Scientist: The target is a DUF306 domain-containing protein from Aeromonadaceae, and the binder is a nanobody, numbered sequentially along its chain.
Target sequence: MSFLQIELTQGNINQGHFYLQDCHHFFPAACLGGKNKSLAGVSVSVMFDGTGESVETDIDATKRLFRGARGQSKRFLSFFNCKAGDTIYIQQDVSGNYRVSTRKPQ
Starting nanobody: QVQLVQSGGGLVQAGGSLRLSCAASVRIDSLFAVGWYRQAPGKQRELVADIDSYGYTYYADSGKGRFTISRDNAKNTVYLQMNRLKPEDTAVYYCHADLDKDGKDQAWGQGTQVTVSS

The two are predicted to dock like this:
């Protein structure tokens, strides 16, 4: 199954930013929004391992971020005590939802 | 280098409010994250709240629902409004900023004492 792999920097940890490097190839085109909220695309559901949180959000394709997931992202990183150099994964499940995890998808 | 100058601490009775300010020597919206940590005696420094360059906020559970972070880009200043203060909020509060996307360069303010009396 395809997935995004993100090697964390200290900036990702501090800022709660997961940069979605291949977002144009990984997410449906309708979900890729513009630079501000008024240009948001169709939302996807993003679920976070550990904390069990979820968020409905599009992708800001200019910044390559989930537009509305900063809080969930920071709590996820804190829950797993992630450090710079650790790797996280994003995979779409069979229902079309996205899951963020610390374990490489099988 | 980037300087963060804090103001607004002090002594307040439980249930009261304080507003902390942090003025930066650069534009606030050029900082990749800016906000406050706090450290009580004998405890580890902990994040309280911050705001990123895009304006998205984060609040630690300890102050969630009571604290509000905001910024004024014209004054290069970020604010922490702390309401319904509890003795447990007593700590030195430090303004902090990430200066780059990777977090290699950071800046800290001088620290401001907040004391909440019962």
């Amino acid at each position: 199954m395809s997935f995004l792999q993100i090697e964390l920097t200290q900036g990702n940890i501090n800022q709660g930013h997961f940069y979605l490097q291949d977002c144009h190839h990984f997410f449906p085109a309708a979900c890729l929004g513009g630079k501000n909220k008024s240009l948001a695309g169709v939302s996807v559901s993003v679920m976070f391992d550990g904390t069990g949180e979820s968020v409905e959000t599009d992708i800001d394709a200019t910044k390559r971020l989930f537009r509305g997931a900063r809080g969930q992202s920071k709590r996820f990183l804190s829950f797993f005590n992630c450090k710079a150099g650790d790797t996280i994964y994003i995979q779409q499940d069979v229902s079309g939802n996205y899951r963020v995890s610390t374990r490489k998808p099988q | 280098q980037v300087q963060l100058v804090q103001s607004g601490g002090g002594l307040v009775q439980a249930g009261g409010s304080l507003r902390l300010s942090c003025a930066a020597s650069v534009r606030i919206d050029s900082l990749f994250a800016v906000g406050w940590y706090r450290q009580a005696p004998g405890k580890q420094r902990e994040l309280v709240a911050d705001i990123d360059s895009y304006g998205y906020t984060y609040y630690a559970d300890s102050g969630k629902g009571r604290f509000t972070i905001s910024r004024d880009n014209a004054k290069n200043t970020v604010y922490l409004q702390m309401n319904r203060l509890k003795p447990e909020d007593t700590a030195v509060y430090y303004c902090h900023a990430d200066l780059d996307k990777d977090g290699k360069d950071q800046a800290w303010g001088q620290g401001t004492q907040v004391t909440v009396s019962s």
Every structure and every outcome we discuss is computed, not measured, so whether any of these designs really binds is unknown. The first trial is D98E, in CDR3 of the nanobody. What does one extra carbon do there?

Colleague: Predicted affinity falls, so the starting design stays the best design so far. The edit keeps the negative charge and only lengthens the side chain, so the added reach may be what suits the site poorly. That is a loose inference, because neither model places residue 98 firmly enough to read its contacts.

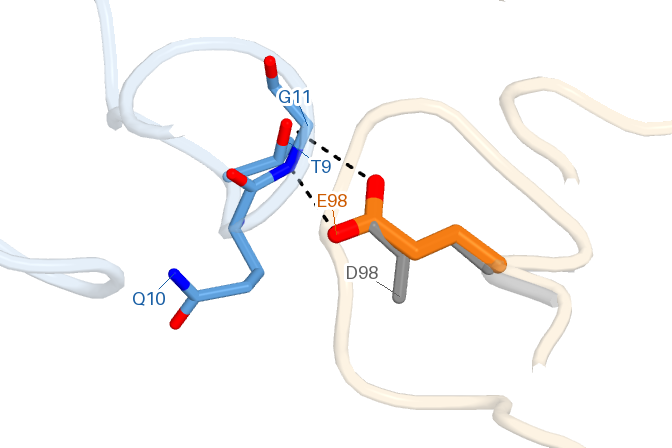
Close-up of D98E, with the old side chain in gray, the new one in orange and the target's T9, Q10 and G11 in blue. Only one of the repeated predictions is pictured each time, with dashes for its possible hydrogen bonds; a bond that most other predictions lack is treated as absent in the text.

Scientist: Next come two edits together, Y58F/K101F. Position 58 is in CDR2 and loses a hydroxyl; position 101 is in CDR3 and swaps a charged chain for an aromatic ring.

Colleague: The pair is predicted to bind worse than the best design so far, and neither edit is kept. Both positions are too uncertain in the models to give contacts, before or after. Since the edits were made together, the drop can't be pinned on either one.

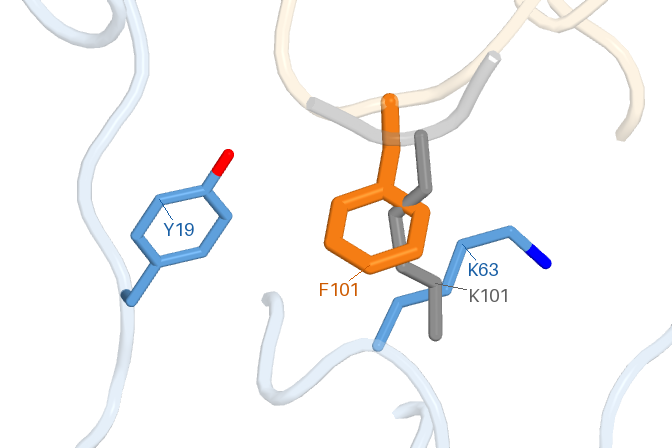
Close-up of K101F beside the target's Y19 and K63.

Scientist: Then K101A takes position 101 by itself, cutting the long, charged lysine back to a methyl group.

Colleague: Computed binding goes down, and the starting design is still the one to beat. This is a single edit, so the loss belongs to position 101: the model prefers lysine to alanine there. Alanine gives up both length and positive charge, and either could matter. The contacts are too unsettled to say which.

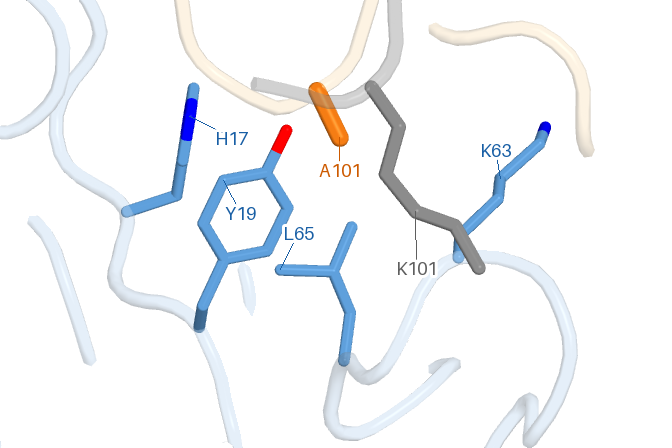
Close-up of K101A, with the target's H17, Y19, K63 and L65.

Scientist: One residue further along CDR3, D102Y replaces a small acid with a large, neutral aromatic.

Colleague: That edit is predicted to destabilize the complex, and D102 remains. Bulk goes up and a negative charge disappears, so the site may have little room for a ring or may favor the acid. No dependable contacts are available at 102 in either model to settle it.

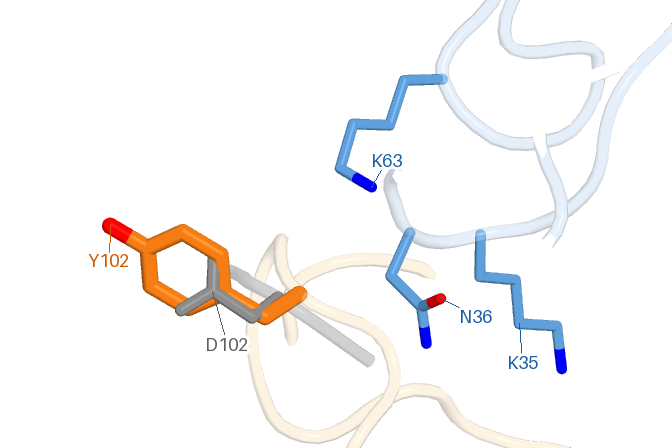
Close-up of D102Y near the target's K35, N36 and K63.

Scientist: Back in CDR2, Y54W exchanges one aromatic for a bigger one.

Colleague: It is predicted to bind worse, so Y54 is retained. Extra aromatic surface brings no computed benefit here; perhaps the larger ring fits less well. The models don't hold this residue in a reliable position, so that stays a guess based on size.

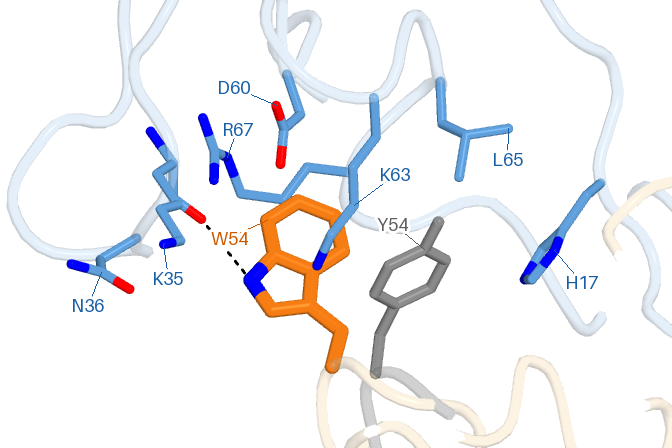
Close-up of Y54W, with the target's H17, K35, N36, D60, K63, L65 and R67.

Scientist: Now D98Q/K101F, both in CDR3. Glutamine is neutral where aspartate is charged, and phenylalanine comes back at 101.

Colleague: Predicted affinity falls again against the best design so far, which is unchanged. Between them the edits remove one negative and one positive charge from the loop. Which removal costs more is unknown, because they were tried together and the contacts of both residues are poorly defined.

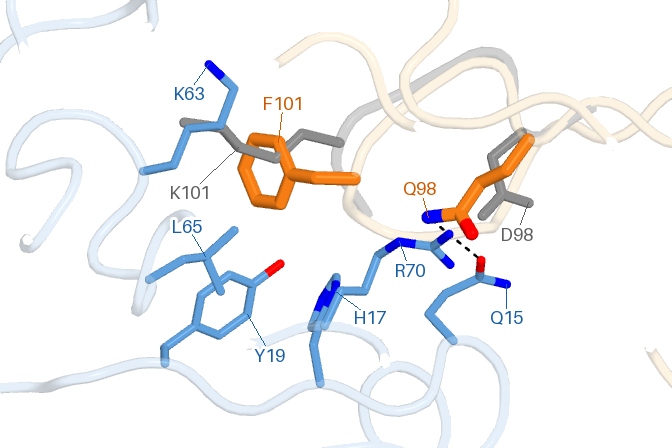
Close-up of D98Q/K101F, with the target's Q15, H17, Y19, K63, L65 and R70.

Scientist: S53D/Y58F works in CDR2. It adds an acid at 53 and strips the hydroxyl from 58.

Colleague: The pair is predicted to stabilize the complex, and both edits are carried forward. The new model is also clear enough to show contacts. D53 makes only slight contact with the target's H17, while F58 lies against G71 and K74. An added negative charge may suit a target surface rich in lysine and arginine, but the two edits share the credit.

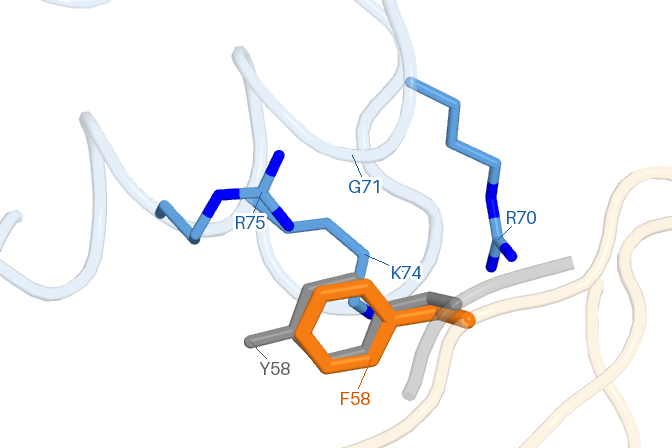
Close-up of Y58F beside the target's R70, G71, K74 and R75.

Scientist: On that new background, V34M/K101F puts a longer hydrophobic chain in CDR1 and tries phenylalanine at 101 once more.

Colleague: Computed binding goes down sharply, and the best design so far keeps V34 and K101. V34 has no lasting contact with the target. K101 does: its backbone hydrogen-bonds to the target's Q15, and its side chain rests on Y19. With the edits, neither residue has a trustworthy placement. Phenylalanine could in principle stack on a tyrosine too, so the contacts don't explain the size of the loss, nor which edit drives it.

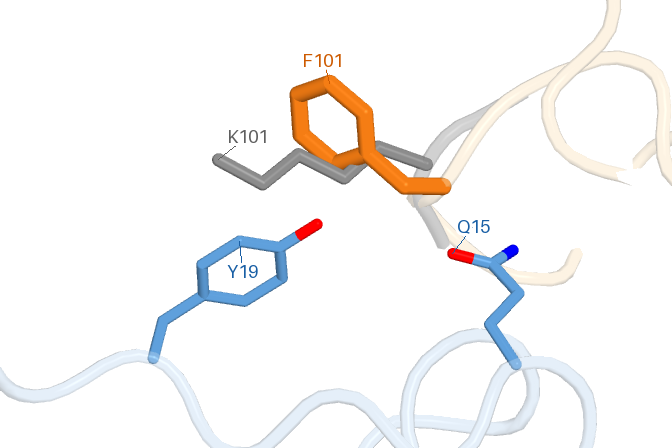
Close-up of K101F beside the target's Q15 and Y19.

Scientist: D50S replaces an acid in CDR2 with a small, neutral, polar residue.

Colleague: Predicted affinity falls a long way, and D50 stays. In the best design so far, D50 forms salt bridges with the target's R70 and K74. Serine carries no charge and can't replace them, which probably accounts for much of the loss. The variant's own contacts here can't be read.

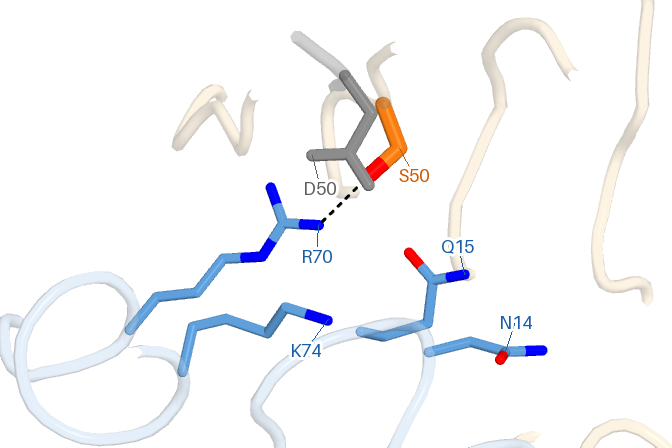
Close-up of D50S, with the target's N14, Q15, R70 and K74.

Scientist: The same position is then given a large aromatic, D50Y.

Colleague: This too is predicted to bind far worse, and the aspartate is kept. Tyrosine supplies size and a hydroxyl but no negative charge for R70 and K74. Small serine and bulky tyrosine both fail in the predictions, so the missing charge is the likelier common cause.

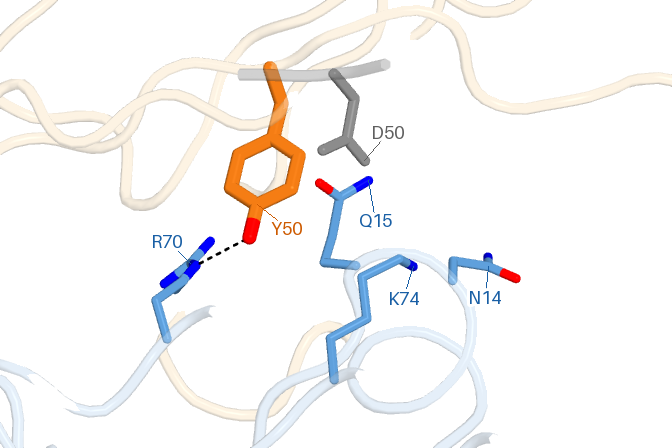
Close-up of D50Y, with the target's N14, Q15, R70 and K74.

Scientist: F58H/D102P spans two loops: histidine for phenylalanine in CDR2, proline for aspartate in CDR3.

Colleague: The combination is predicted to destabilize the complex severely, so neither edit is adopted. F58 had been lying against the target's G71 and K74. D102 had been touching T9 and sharing a backbone-to-backbone hydrogen bond with G11. Histidine is more polar than phenylalanine, and proline is more rigid than aspartate, so either edit could do harm. The trial doesn't separate them.

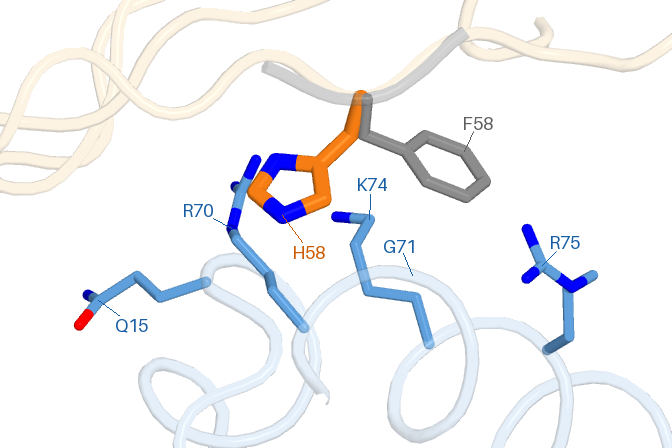
Close-up of F58H, with the target's Q15, R70, G71, K74 and R75.

Scientist: D52F/F58W stays within CDR2, turning an acid into an aromatic and enlarging the ring at 58.

Colleague: Computed binding drops steeply, and D52 and F58 both remain. D52 is a busy residue: it hydrogen-bonds to the target's H17, forms a salt bridge with R70 and packs against both. Phenylalanine can't form that salt bridge, a plausible reason for at least part of the loss. Tryptophan at 58 may contribute as well, since it replaces the ring resting on G71 and K74.

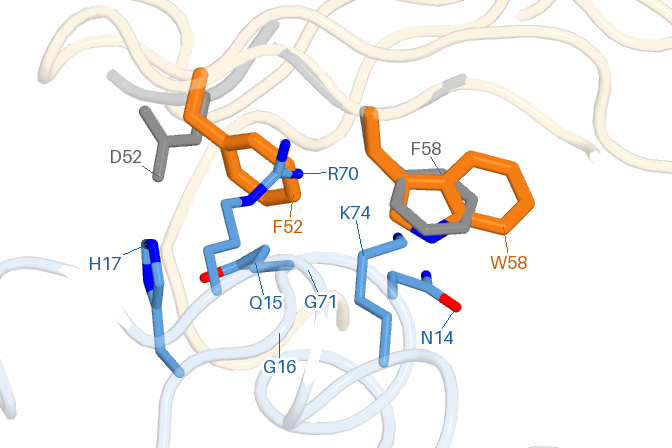
Close-up of D52F/F58W, with the target's N14, Q15, G16, H17, R70, G71 and K74.

Scientist: Y56F, also in CDR2, removes just one hydroxyl.

Colleague: Predicted affinity rises, and F56 joins the best design so far. The listed contact is the same before and after: the backbone of residue 56 hydrogen-bonds to the target's R70. The tyrosine's hydroxyl shows no contact of its own, so losing it may cost little, but nothing in the contacts explains the gain.

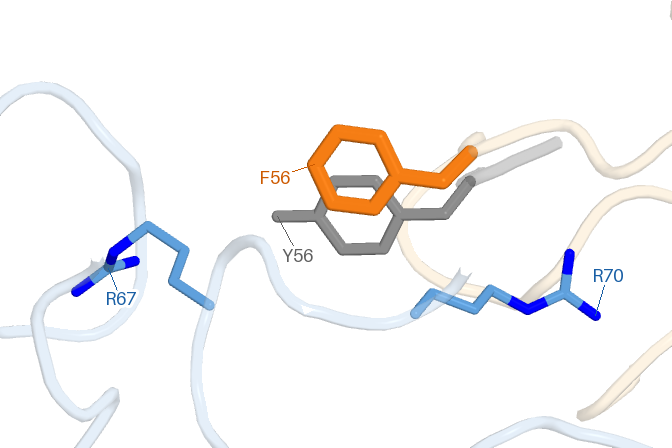
Close-up of Y56F beside the target's R67 and R70.

Scientist: In CDR1, F32T swaps an aromatic ring for a small polar side chain.

Colleague: It is predicted to bind much worse, and F32 is retained. The phenylalanine packs against the target's Q15. Threonine offers far less surface for that, which is the simplest reading of the loss, although the variant's model is too uncertain to show what takes its place.

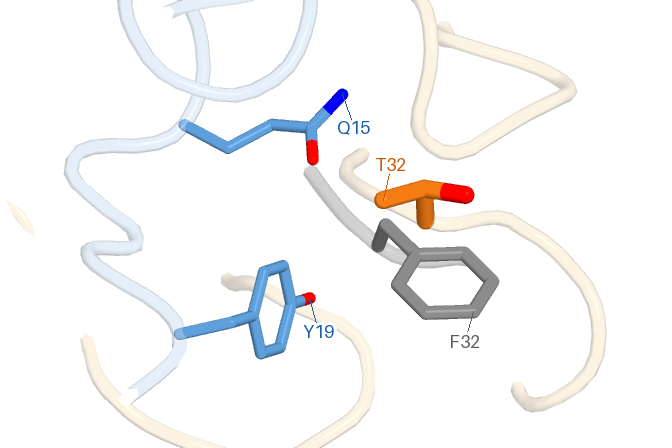
Close-up of F32T beside the target's Q15 and Y19.

Scientist: D53S/D98T takes away two acids, one in CDR2 and one in CDR3. At 53 it restores the starting serine.

Colleague: The complex is predicted to be strongly destabilized, and both aspartates stay. By now D53 forms a salt bridge with the target's K63, while D98 hydrogen-bonds to N14 and Q15 and packs on N14. Serine and threonine are both neutral, so the lost negative charge is a reasonable suspect. The share due to each edit is unknown.

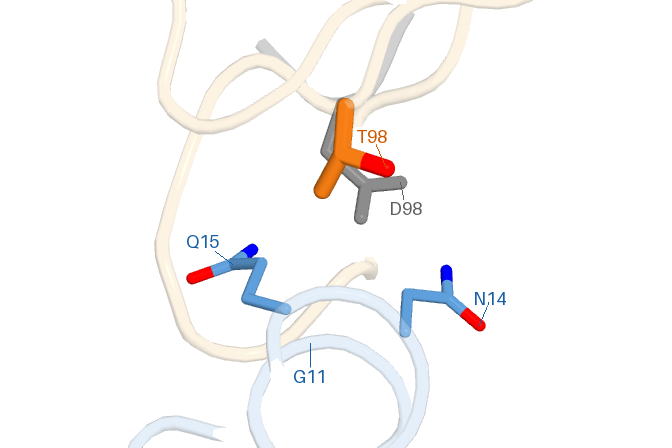
Close-up of D98T, with the target's G11, N14 and Q15.

Scientist: Position 54 returns with Y54Q, a flexible polar chain in place of the aromatic ring.

Colleague: This one is predicted to bind better, so Q54 is carried forward. The contacts alone wouldn't suggest it. Y54 hydrogen-bonds to the target's D60 and packs on K63 and L65, whereas Q54 in the new model only packs on K63. Elsewhere, F56 gains packing on R67. A smaller side chain at 54 may let the loop settle better, but that is tentative.

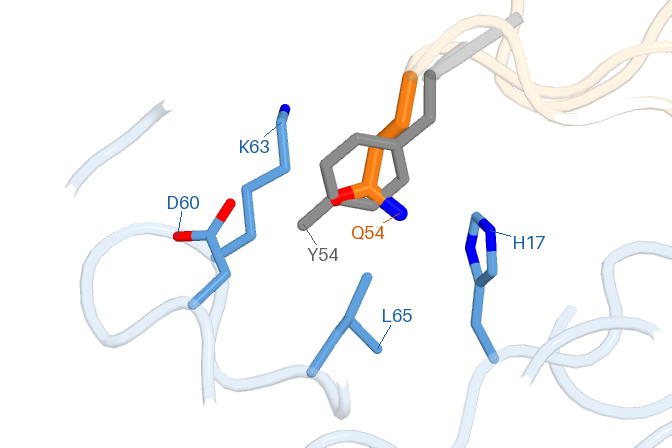
Close-up of Y54Q, with the target's H17, D60, K63 and L65.

Scientist: S30D/F56M pairs a new acid in CDR1 with a flexible, nonpolar chain at 56.

Colleague: Computed binding goes up, and both edits enter the best design so far. Residue 30 has no steady contact with the target as serine or as aspartate. At 56 the backbone hydrogen bond to R70 persists, while the side chain's packing moves from R67 to R70. Methionine's flexibility may help it lie along the arginine, but the gain can't be assigned to either edit.

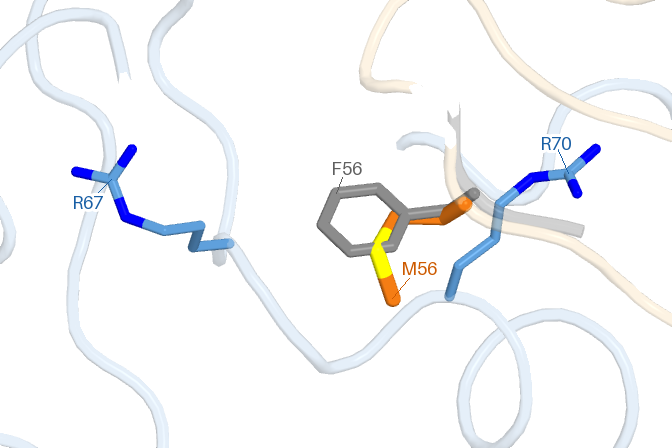
Close-up of F56M beside the target's R67 and R70.

Scientist: Which design is the overall best, and how does it compare with the start?

Colleague: It is the one from that trial, carrying S30D, S53D, Y54Q, Y56M and Y58F. It is predicted to bind far better than the starting design, with moderate confidence in the modelled interface.
Final nanobody: QVQLVQSGGGLVQAGGSLRLSCAASVRIDDLFAVGWYRQAPGKQRELVADIDDQGMTFYADSGKGRFTISRDNAKNTVYLQMNRLKPEDTAVYYCHADLDKDGKDQAWGQGTQVTVSS

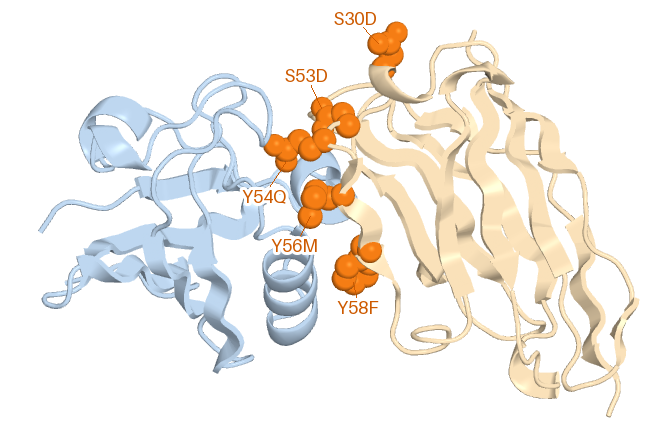
The whole final complex, with the target in pale blue, the nanobody in pale orange and the side chains that differ from the start as orange spheres.

Scientist: So what does this target want from a binder?

Colleague: Above all, the predictions favor acids in CDR2 facing the target's basic surface. D50 and D52 pair with R70, and D53 with K63. The case is firmest at 50, where two neutral replacements each fail alone; at 52 and 53 the evidence comes from paired edits.

Around those charges, the predictions favor a phenylalanine at 32 against Q15 and another at 58 against G71 and K74, though 58 was never tested alone. Position 56 does well with a nonpolar side chain, while its backbone holds R70. At 54, glutamine is favored over tyrosine, and tryptophan did worse than tyrosine; in the final model Q54 packs on K63 and hydrogen-bonds to D60.

In CDR3, keep D98 for N14 and Q15, D102 beside T9 and G11, and K101 against Y19. K101 does sit near the like-charged R64, yet alanine alone did worse, and so did every combination containing phenylalanine.

What to avoid, then, is neutralizing the CDR2 acids, trimming F32, or assuming that a larger aromatic will raise predicted affinity.